The target was a phosphohydrolase from Eubacteriales, possibly a single domain of the protein.

Target sequence: MSIAVYSAQQTQQLFDLFSAMTDYYAGDPARINHFVKVHAYARQIGLAEQLDADTLFLLEAAALTHDIGIREAERLYGQCGGKLQERLGPPEAQKMLDSLGFAPDVTERVCFLIAHHHTLDGVDALDWRILLEADFLVNMIEEGMKAEAIQCGREKIFRTRMGLRLMERLTEKKCNS

Starting minibinder sequence: QKAREKIIKEYVKEYKEAKKKYKEGRKNGDDKNRRRNRRRVMHFSFTLKLYISEEELKRRLAQ

The predicted pose of the binder on its target:
């Protein structure tokens, strides 16, 4: 097994994207901490699934930016529904990624992932799968999901070995000993 | 089936309540309440997708 290695440019772009996203959500620590955690899980799962470097790179960018549509949904419509986020996120991500020098084909795929990050049917690519898994891992803990709903999510969303392992560790009950 | 329907109805109730509180927080400038309920709206909306289609959710919300 080999671990993906980024170019210096890719490494700098992810650093800059992280900074831009924390600026974008300045004053909203729950939102910042959420995308930081999703990014960490998505990267870990992507590495375990042996994604090539270019696919892992765009997955990391998508994980950092997947919630970018929330601010515009609230600003324009006073709403926060998933379909609205999927519609409003891609234009915001496009502008941010373009300003940071991301290649057009990378930006196109990141925008696709953002447009489908609340879409559970028709998942036909590993990068899309991993993003859904990573987001679910964070949400199930942050929102205190009941065990029954977590089981539904496991069955409907999870297909990767690492994603399932992480879910097990996060939901493992401690023994009183 | 009957246990599943009960769970769905509970999540629909939580979703409706969270939407109401989110709108209230926006109108009265209560940023803490607004942000909390924004998360709850997103959470319950997503959780319901584990059980029912988006079309079915819209149908139940129209009642």
């Amino acid at each position: 097994m080999s671990i993906a290695v980024y170019s210096a440019q890719q490494t700098q772009q992810l650093f800059d994207l992280f900074s831009a996203m924390t600026d974008y959500y300045a004053g909203d620590p729950a939102r910042i901490n959420h995308f930081v955690k999703v990014h960490a899980y998505a990267r870990q799962i992507g590495l375990a699934e042996q994604l090539d470097a270019d696919t892992l790179f765009l997955l990391e960018a998508a994980a950092l930016t997947h919630d970018i549509g929330i601010r515009e949904a609230e600003r324009l419509y006073g709403q926060c529904g998933g379909k609205l986020q999927e519609r409003l996120g891609p234009p915001e991500a496009q502008k941010m990624l373009d300003s940071l020098g991301f290649a057009p084909d990378v930006t196109e795929r990141v925008c696709f992932l953002i447009a489908h990050h609340h879409t559970l049917d028709g998942v036909d690519a590993l990068d899309w799968r991993i993003l859904l898994e990573a987001d679910f891992l964070v949400n199930m803990i942050e929102e205190g999901m009941k065990a029954e709903a977590i089981q539904c999510g496991r069955e409907k969303i999870f297909r990767t070995r690492m994603g399932l392992r992480l879910m097990e560790r996060l939901t493992e009950k401690k023994c009183n000993s | 089936q009957k246990a599943r329907e009960k769970i769905i109805k509970e999540y629909v109730k939580e979703y409706k309540e969270a939407k109401k509180k989110y709108k209230e927080g926006r109108k009265n400038g209560d940023d803490k309440n607004r942000r909390r309920n924004r998360r709850r709206v997103m959470h319950f909306s997503f959780t319901l997708k584990l059980y029912i289609s988006e079309e079915e959710l819209k149908r139940r919300l129209a009642q």

All structures and substitution effects described here were inferred by computation, and none was measured.

The first variant combined R26L and L50A. In the starting design, which served as the reference, binder Arg26 hydrogen-bonded to the backbone of target Glu74 and lay against Gly78, while binder Leu50 packed on target Cys152 and Gly153. Predicted binding was much weaker. Leu26 still reached Glu74 and Gly78 but made no hydrogen bond, and Ala50 only grazed Gly153 and Lys156. Alanine was probably too small for its site, although either substitution could have caused the loss.

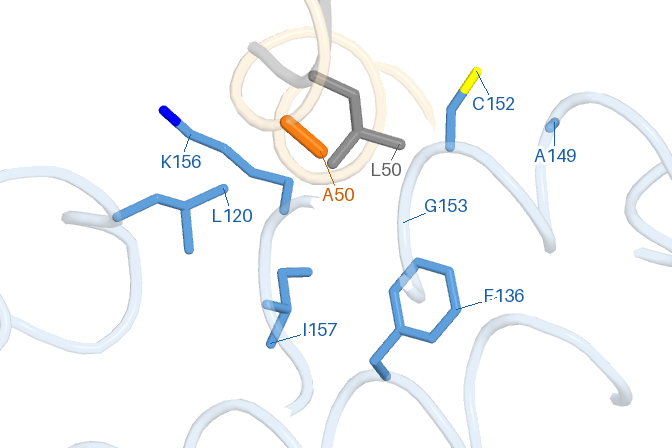
The L50A site near target Cys152, Gly153 and Lys156, with the old side chain gray, the new one orange and target residues blue. Dashes in these pictures mark polar contacts in a single prediction; the description keeps to bonds found in a majority of the models.

R26H was next paired with R35N. Binder Arg35, in helix 2, had packed on target Asp28 and hydrogen-bonded to the backbone of Gly27. The calculation strongly disfavored this variant. His26 retained only the contact with Gly78, and Asn35 found no stable partner. Both replacements may have been too short to reach the backbone groups that the arginines had engaged.

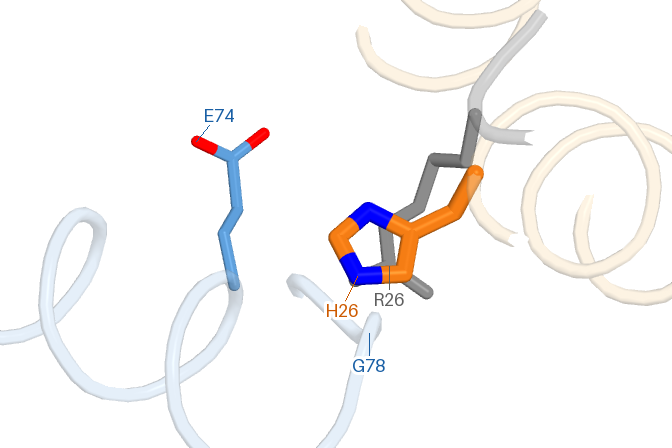
R26H beside target Glu74 and Gly78.

Another variant joined R26E to F46I, replacing a binder ring that rested on target Leu120, Phe136 and Ile157. It was predicted to be severely damaging, and no reliable complex emerged. Glutamate might have been repelled by target Glu74, and isoleucine might have covered the hydrophobic patch poorly, but there were no contacts against which to check either idea.

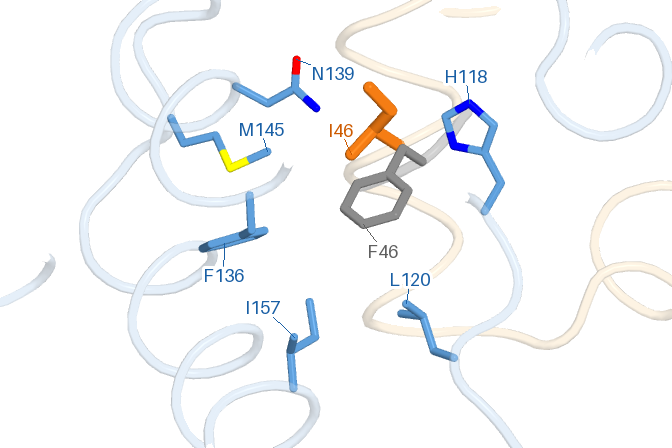
F46I with target Leu120, Phe136 and Ile157.

Y22E and F46Y altered the same ring together with binder Tyr22, which hydrogen-bonded to target Glu74 and packed along Gly78, Gln79 and Cys80. The variant was predicted to bind far more weakly. Glu22 hardly reached that loop, while Tyr46 kept Phe136 but exchanged Leu120 and Ile157 for Asn139 and Met145. The likely costs were the missing ring at position 22 and a hydroxyl that suited the nonpolar patch poorly.

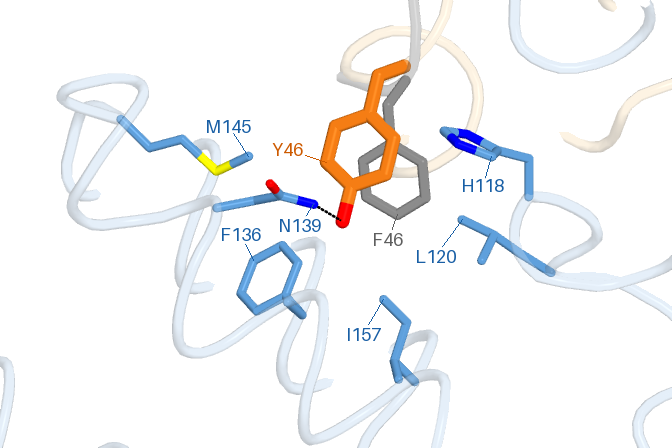
F46Y among target Leu120, Phe136, Asn139, Met145 and Ile157.

I7V shortened a helix 1 residue lying against target Glu148, and R34Q removed the arginine from a salt bridge with target Glu74. Together they were predicted to impair binding greatly. Val7 made only marginal contact, and binder Tyr51 also lost its hold on Glu148. Gln34 hydrogen-bonded to Glu74, but a neutral amide may have been a poor replacement for a positive charge.

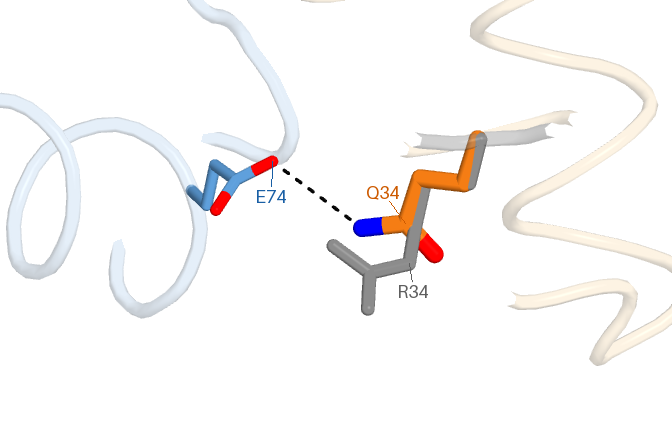
R34Q next to target Glu74.

R35N was then combined with K49R, at a binder lysine that hydrogen-bonded to the backbone of target His118. Predicted binding was weaker. Arg49 preserved that bond and formed a salt bridge with target Glu86, but it also approached the positively charged Lys83. These effects may have offset each other, leaving nothing to compensate for Asn35, which again lacked a steady contact.

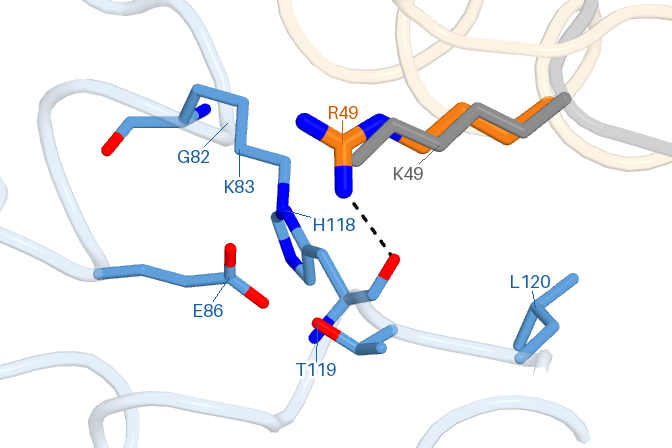
K49R near target Lys83, Glu86 and His118.

I7S and L50K introduced polar side chains where the binder had packed on target Glu148, Cys152 and Gly153. The pair was heavily disfavored by the calculation and yielded no dependable binding mode. Placing a charge in the largely nonpolar surroundings of position 50 was one plausible cause, since burying it would require shedding bound water.

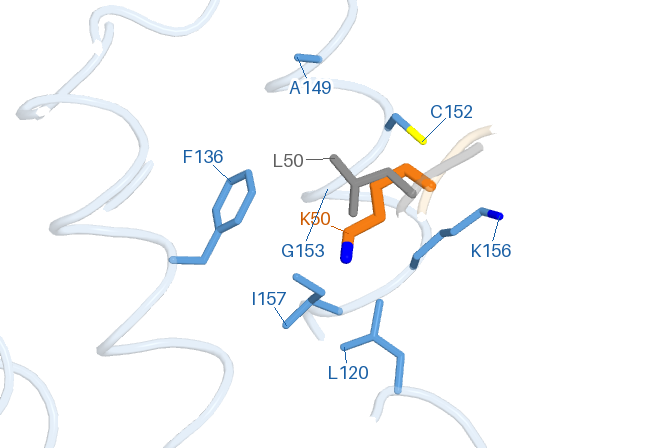
L50K with target Phe136, Cys152, Gly153 and Ile157.

Y22N and L50Q put amides in place of the binder's tyrosine on the target Gly78–Cys80 loop and its leucine on Cys152 and Gly153. Predicted binding was far weaker, and the binder could not be placed with confidence. The variant may have given up too much nonpolar surface at two separate parts of the interface.

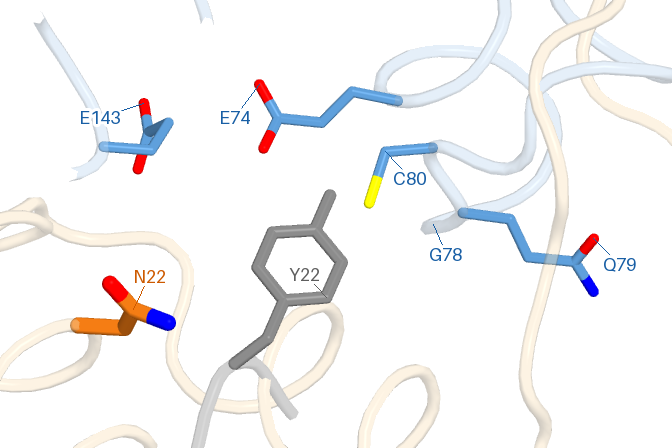
Y22N near target Glu74, Gly78, Gln79 and Cys80, with the variant overlaid on the reference pose.

I7K and K49F changed the binder residues that met target Glu148 and the His118 backbone, respectively. The combination was predicted to be highly damaging. Lys7 packed on Glu148 without forming a salt bridge, and Phe49 packed on His118 but could not donate a side-chain hydrogen bond. Binder contacts with target Asp28, Ile70 and Cys80 also lapsed, suggesting a wider shift in the fit.

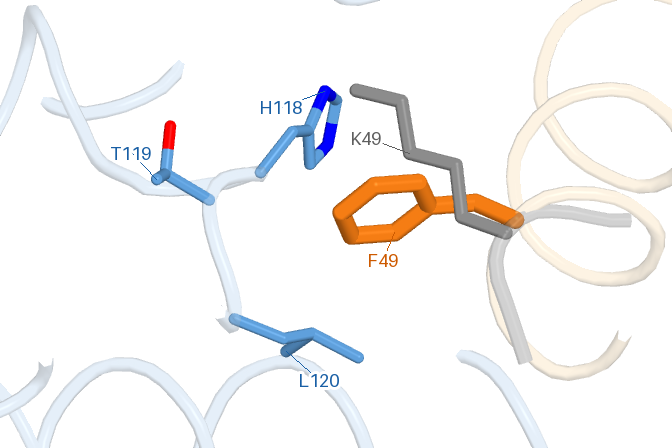
K49F beside target His118, Thr119 and Leu120.

R38Q was tested with Y51F. Binder Arg38 formed salt bridges with target Asp28 and Glu74 and packed on Ile70 and Cys80, while sitting close to Arg31. Binder Tyr51 hydrogen-bonded to target Glu148 and touched Cys152. This variant was predicted to bind more tightly and became the reference. Gln38 packed on Cys80, Phe51 settled against Ala149 and Cys152, and binder Tyr11 gained contact with target Lys146. Relief of repulsion from Arg31, a better nonpolar fit at position 51, or both may have outweighed the lost polar bonds.

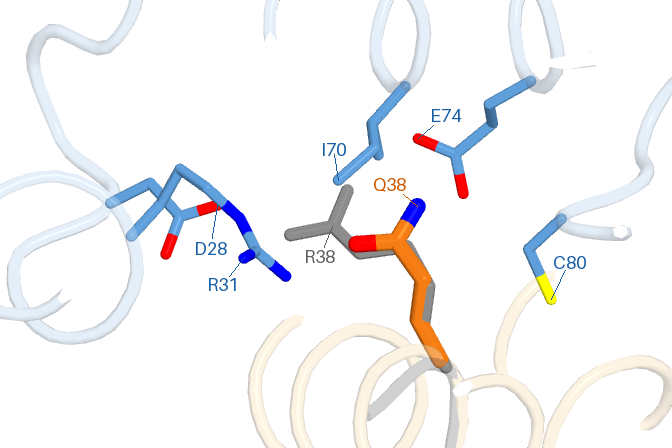
R38Q among target Asp28, Arg31, Ile70, Glu74 and Cys80.

On that background, E10D shortened a binder residue salt-bridged to target Lys146, and R35L replaced the arginine at target Gly27 and Asp28. The calculation favored the pair, and both were carried forward. Asp10 maintained the salt bridge, while Leu35 packed on Asp28 without the backbone hydrogen bond. Because leucine preserved a contact that asparagine had lost, packing may have mattered more than hydrogen bonding here, though its effect was not separated from that of E10D.

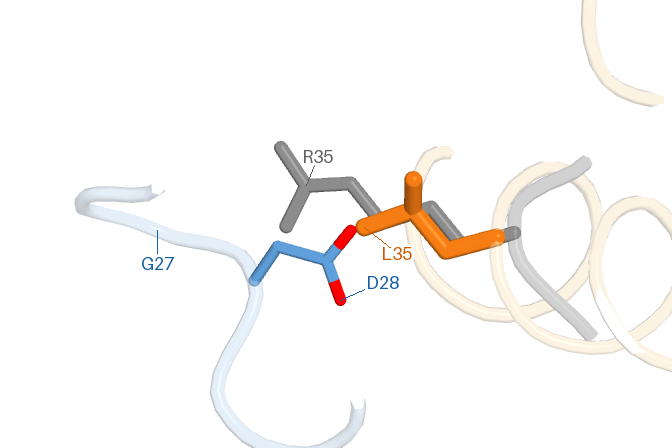
R35L against target Gly27 and Asp28.

M42I, H43V and S45E were introduced together in helix 2. Met42 had packed on target Ile70, Cys80 and Gln85, His43 had touched Glu143 and Met145, and Ser45 had no consistent partner. The set was predicted to be advantageous and entered the reference. Ile42 kept Ile70 and Cys80, Val43 met Asn139 and Glu143, and Glu45 hydrogen-bonded to the backbone of Gly82. Binder Gln38 also gained a hydrogen bond to target Glu74, and binder Phe46 picked up packing on His118 and Ile157. The more compact residues at 42 and 43 may have let the helix seat better, with Glu45 adding an anchor.

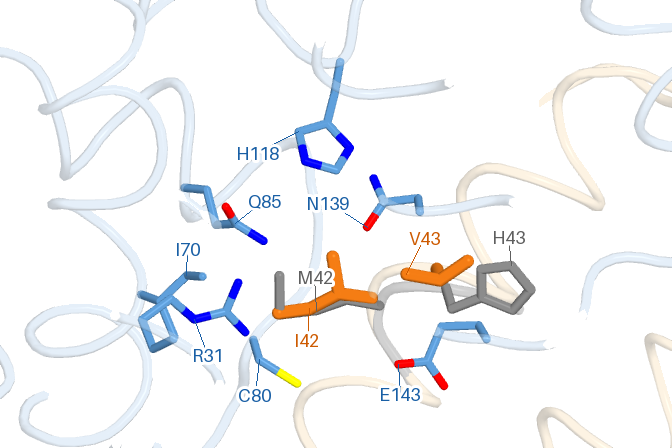
M42I and H43V with target Ile70, Cys80, Gln85, Asn139 and Glu143.

D10W and Y11F addressed helix 1, where Asp10 by now only brushed target Lys146, and Tyr11 hydrogen-bonded to the Lys146 backbone and packed on Lys146 and Ala149. They were predicted to impair binding and were not retained. Trp10 lay against Lys146, but Phe11 kept only Ala149. Unlike the hydroxyl removed at position 51, this one may have been worth keeping.

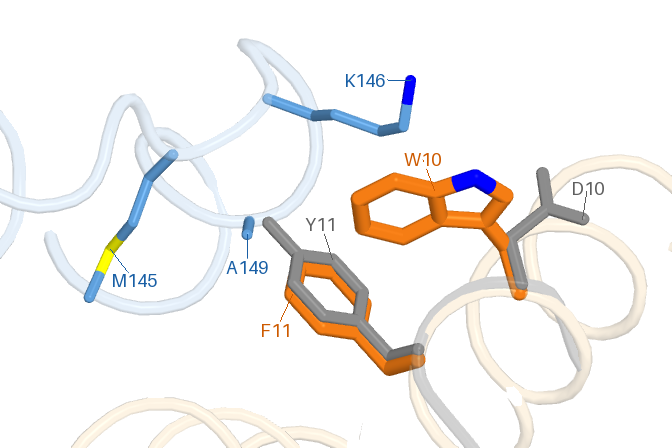
Y11F and D10W near target Met145, Lys146 and Ala149.

R34Q, at the salt bridge to target Glu74, was next paired with R40D, at a binder residue that scarcely reached target Glu143. Predicted binding fell sharply. Gln34 had almost no contact with Glu74, and Asp40 brought a negative charge near Glu143. Binder Arg26 formed its own salt bridge to Glu74, but this apparently did not make up for the lost pairing and added repulsion.

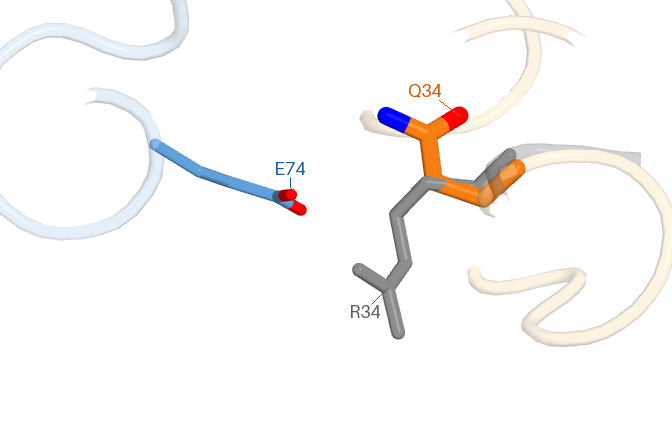
R34Q with target Glu74.

L50M and F51I changed neighboring binder residues: Leu50 packed on target Gly153, and Phe51 on Ala149 and Cys152. They were predicted to be tolerated, with essentially no change, so the reference stood. Met50 extended across Leu120, Phe136, Ala149, Cys152 and Gly153, whereas Ile51 touched only Ala149. Broader packing at one position may have balanced reduced packing at the other.

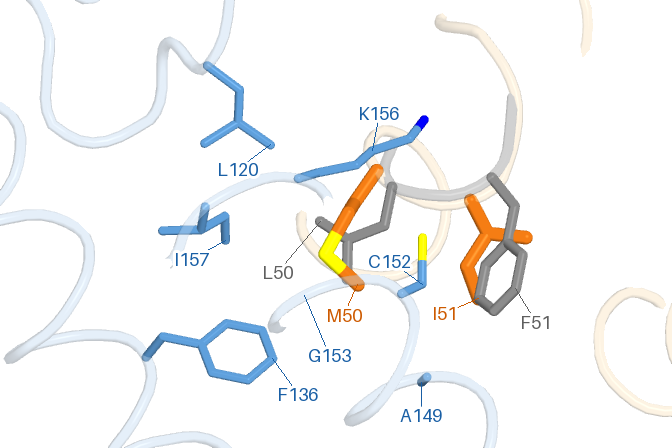
L50M and F51I near target Leu120, Phe136, Ala149, Cys152 and Gly153.

R34S, R39L and F51K replaced the binder residues contacting target Glu74, Ala30 and the Ala149–Cys152 surface, respectively. The calculation strongly disfavored them and returned no trustworthy pose. Losing the Arg34 salt bridge and placing a charge on a nonpolar surface were both possible causes, but the individual effects remained unknown.

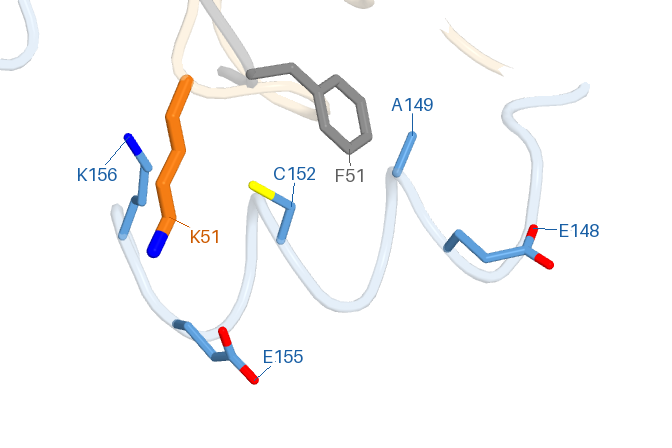
F51K near target Glu148, Ala149 and Cys152, with the variant superimposed on the reference pose.

The best design therefore carried E10D, R35L, R38Q, M42I, H43V, S45E and Y51F. It had a confidently modelled interface and was predicted to bind much more tightly than the starting design.

Final minibinder sequence: QKAREKIIKDYVKEYKEAKKKYKEGRKNGDDKNRLRNQRRVIVFEFTLKLFISEEELKRRLAQ

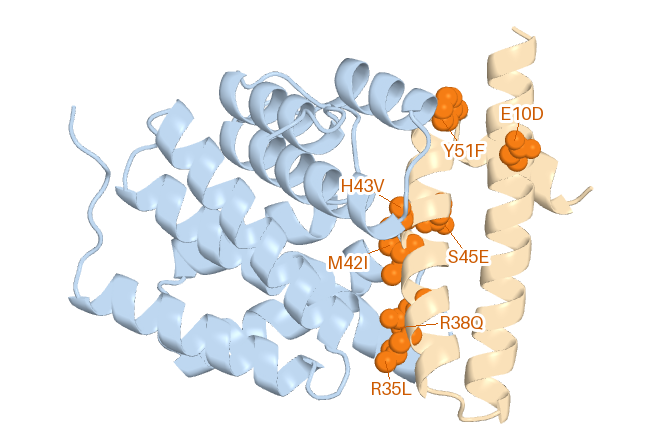
The final complex, with the target pale blue, the binder pale orange and side chains that differ from the start shown as orange spheres.

Since substitutions were always tested in groups, the preferences at single positions remained inferences. The predictions favored a nonpolar core on helix 2: phenylalanine at binder position 46 against target Leu120, Phe136 and Ile157, leucine or methionine at 50 near Gly153, and a hydrophobic residue at 51 on Ala149. They also favored compact, branched side chains at 42, against target Ile70 and Cys80, and at 43, against Asn139 and Glu143, along with leucine at 35 over Asp28.

Around this core, the favored designs surrounded target Glu74 with binder Tyr22, Arg34 and a neutral Gln38, with Arg26 nearby on Gly78. Binder Tyr11 and Glu45 hydrogen-bonded to the target backbone at Lys146 and Gly82, and Ile7 rested on Glu148. The predictions argued against small or polar residues at 50, lysine at 51, asparagine at 35, loss of the Tyr22 ring or the Arg34 charge, and like charges facing target Arg31, Glu74 or Glu143.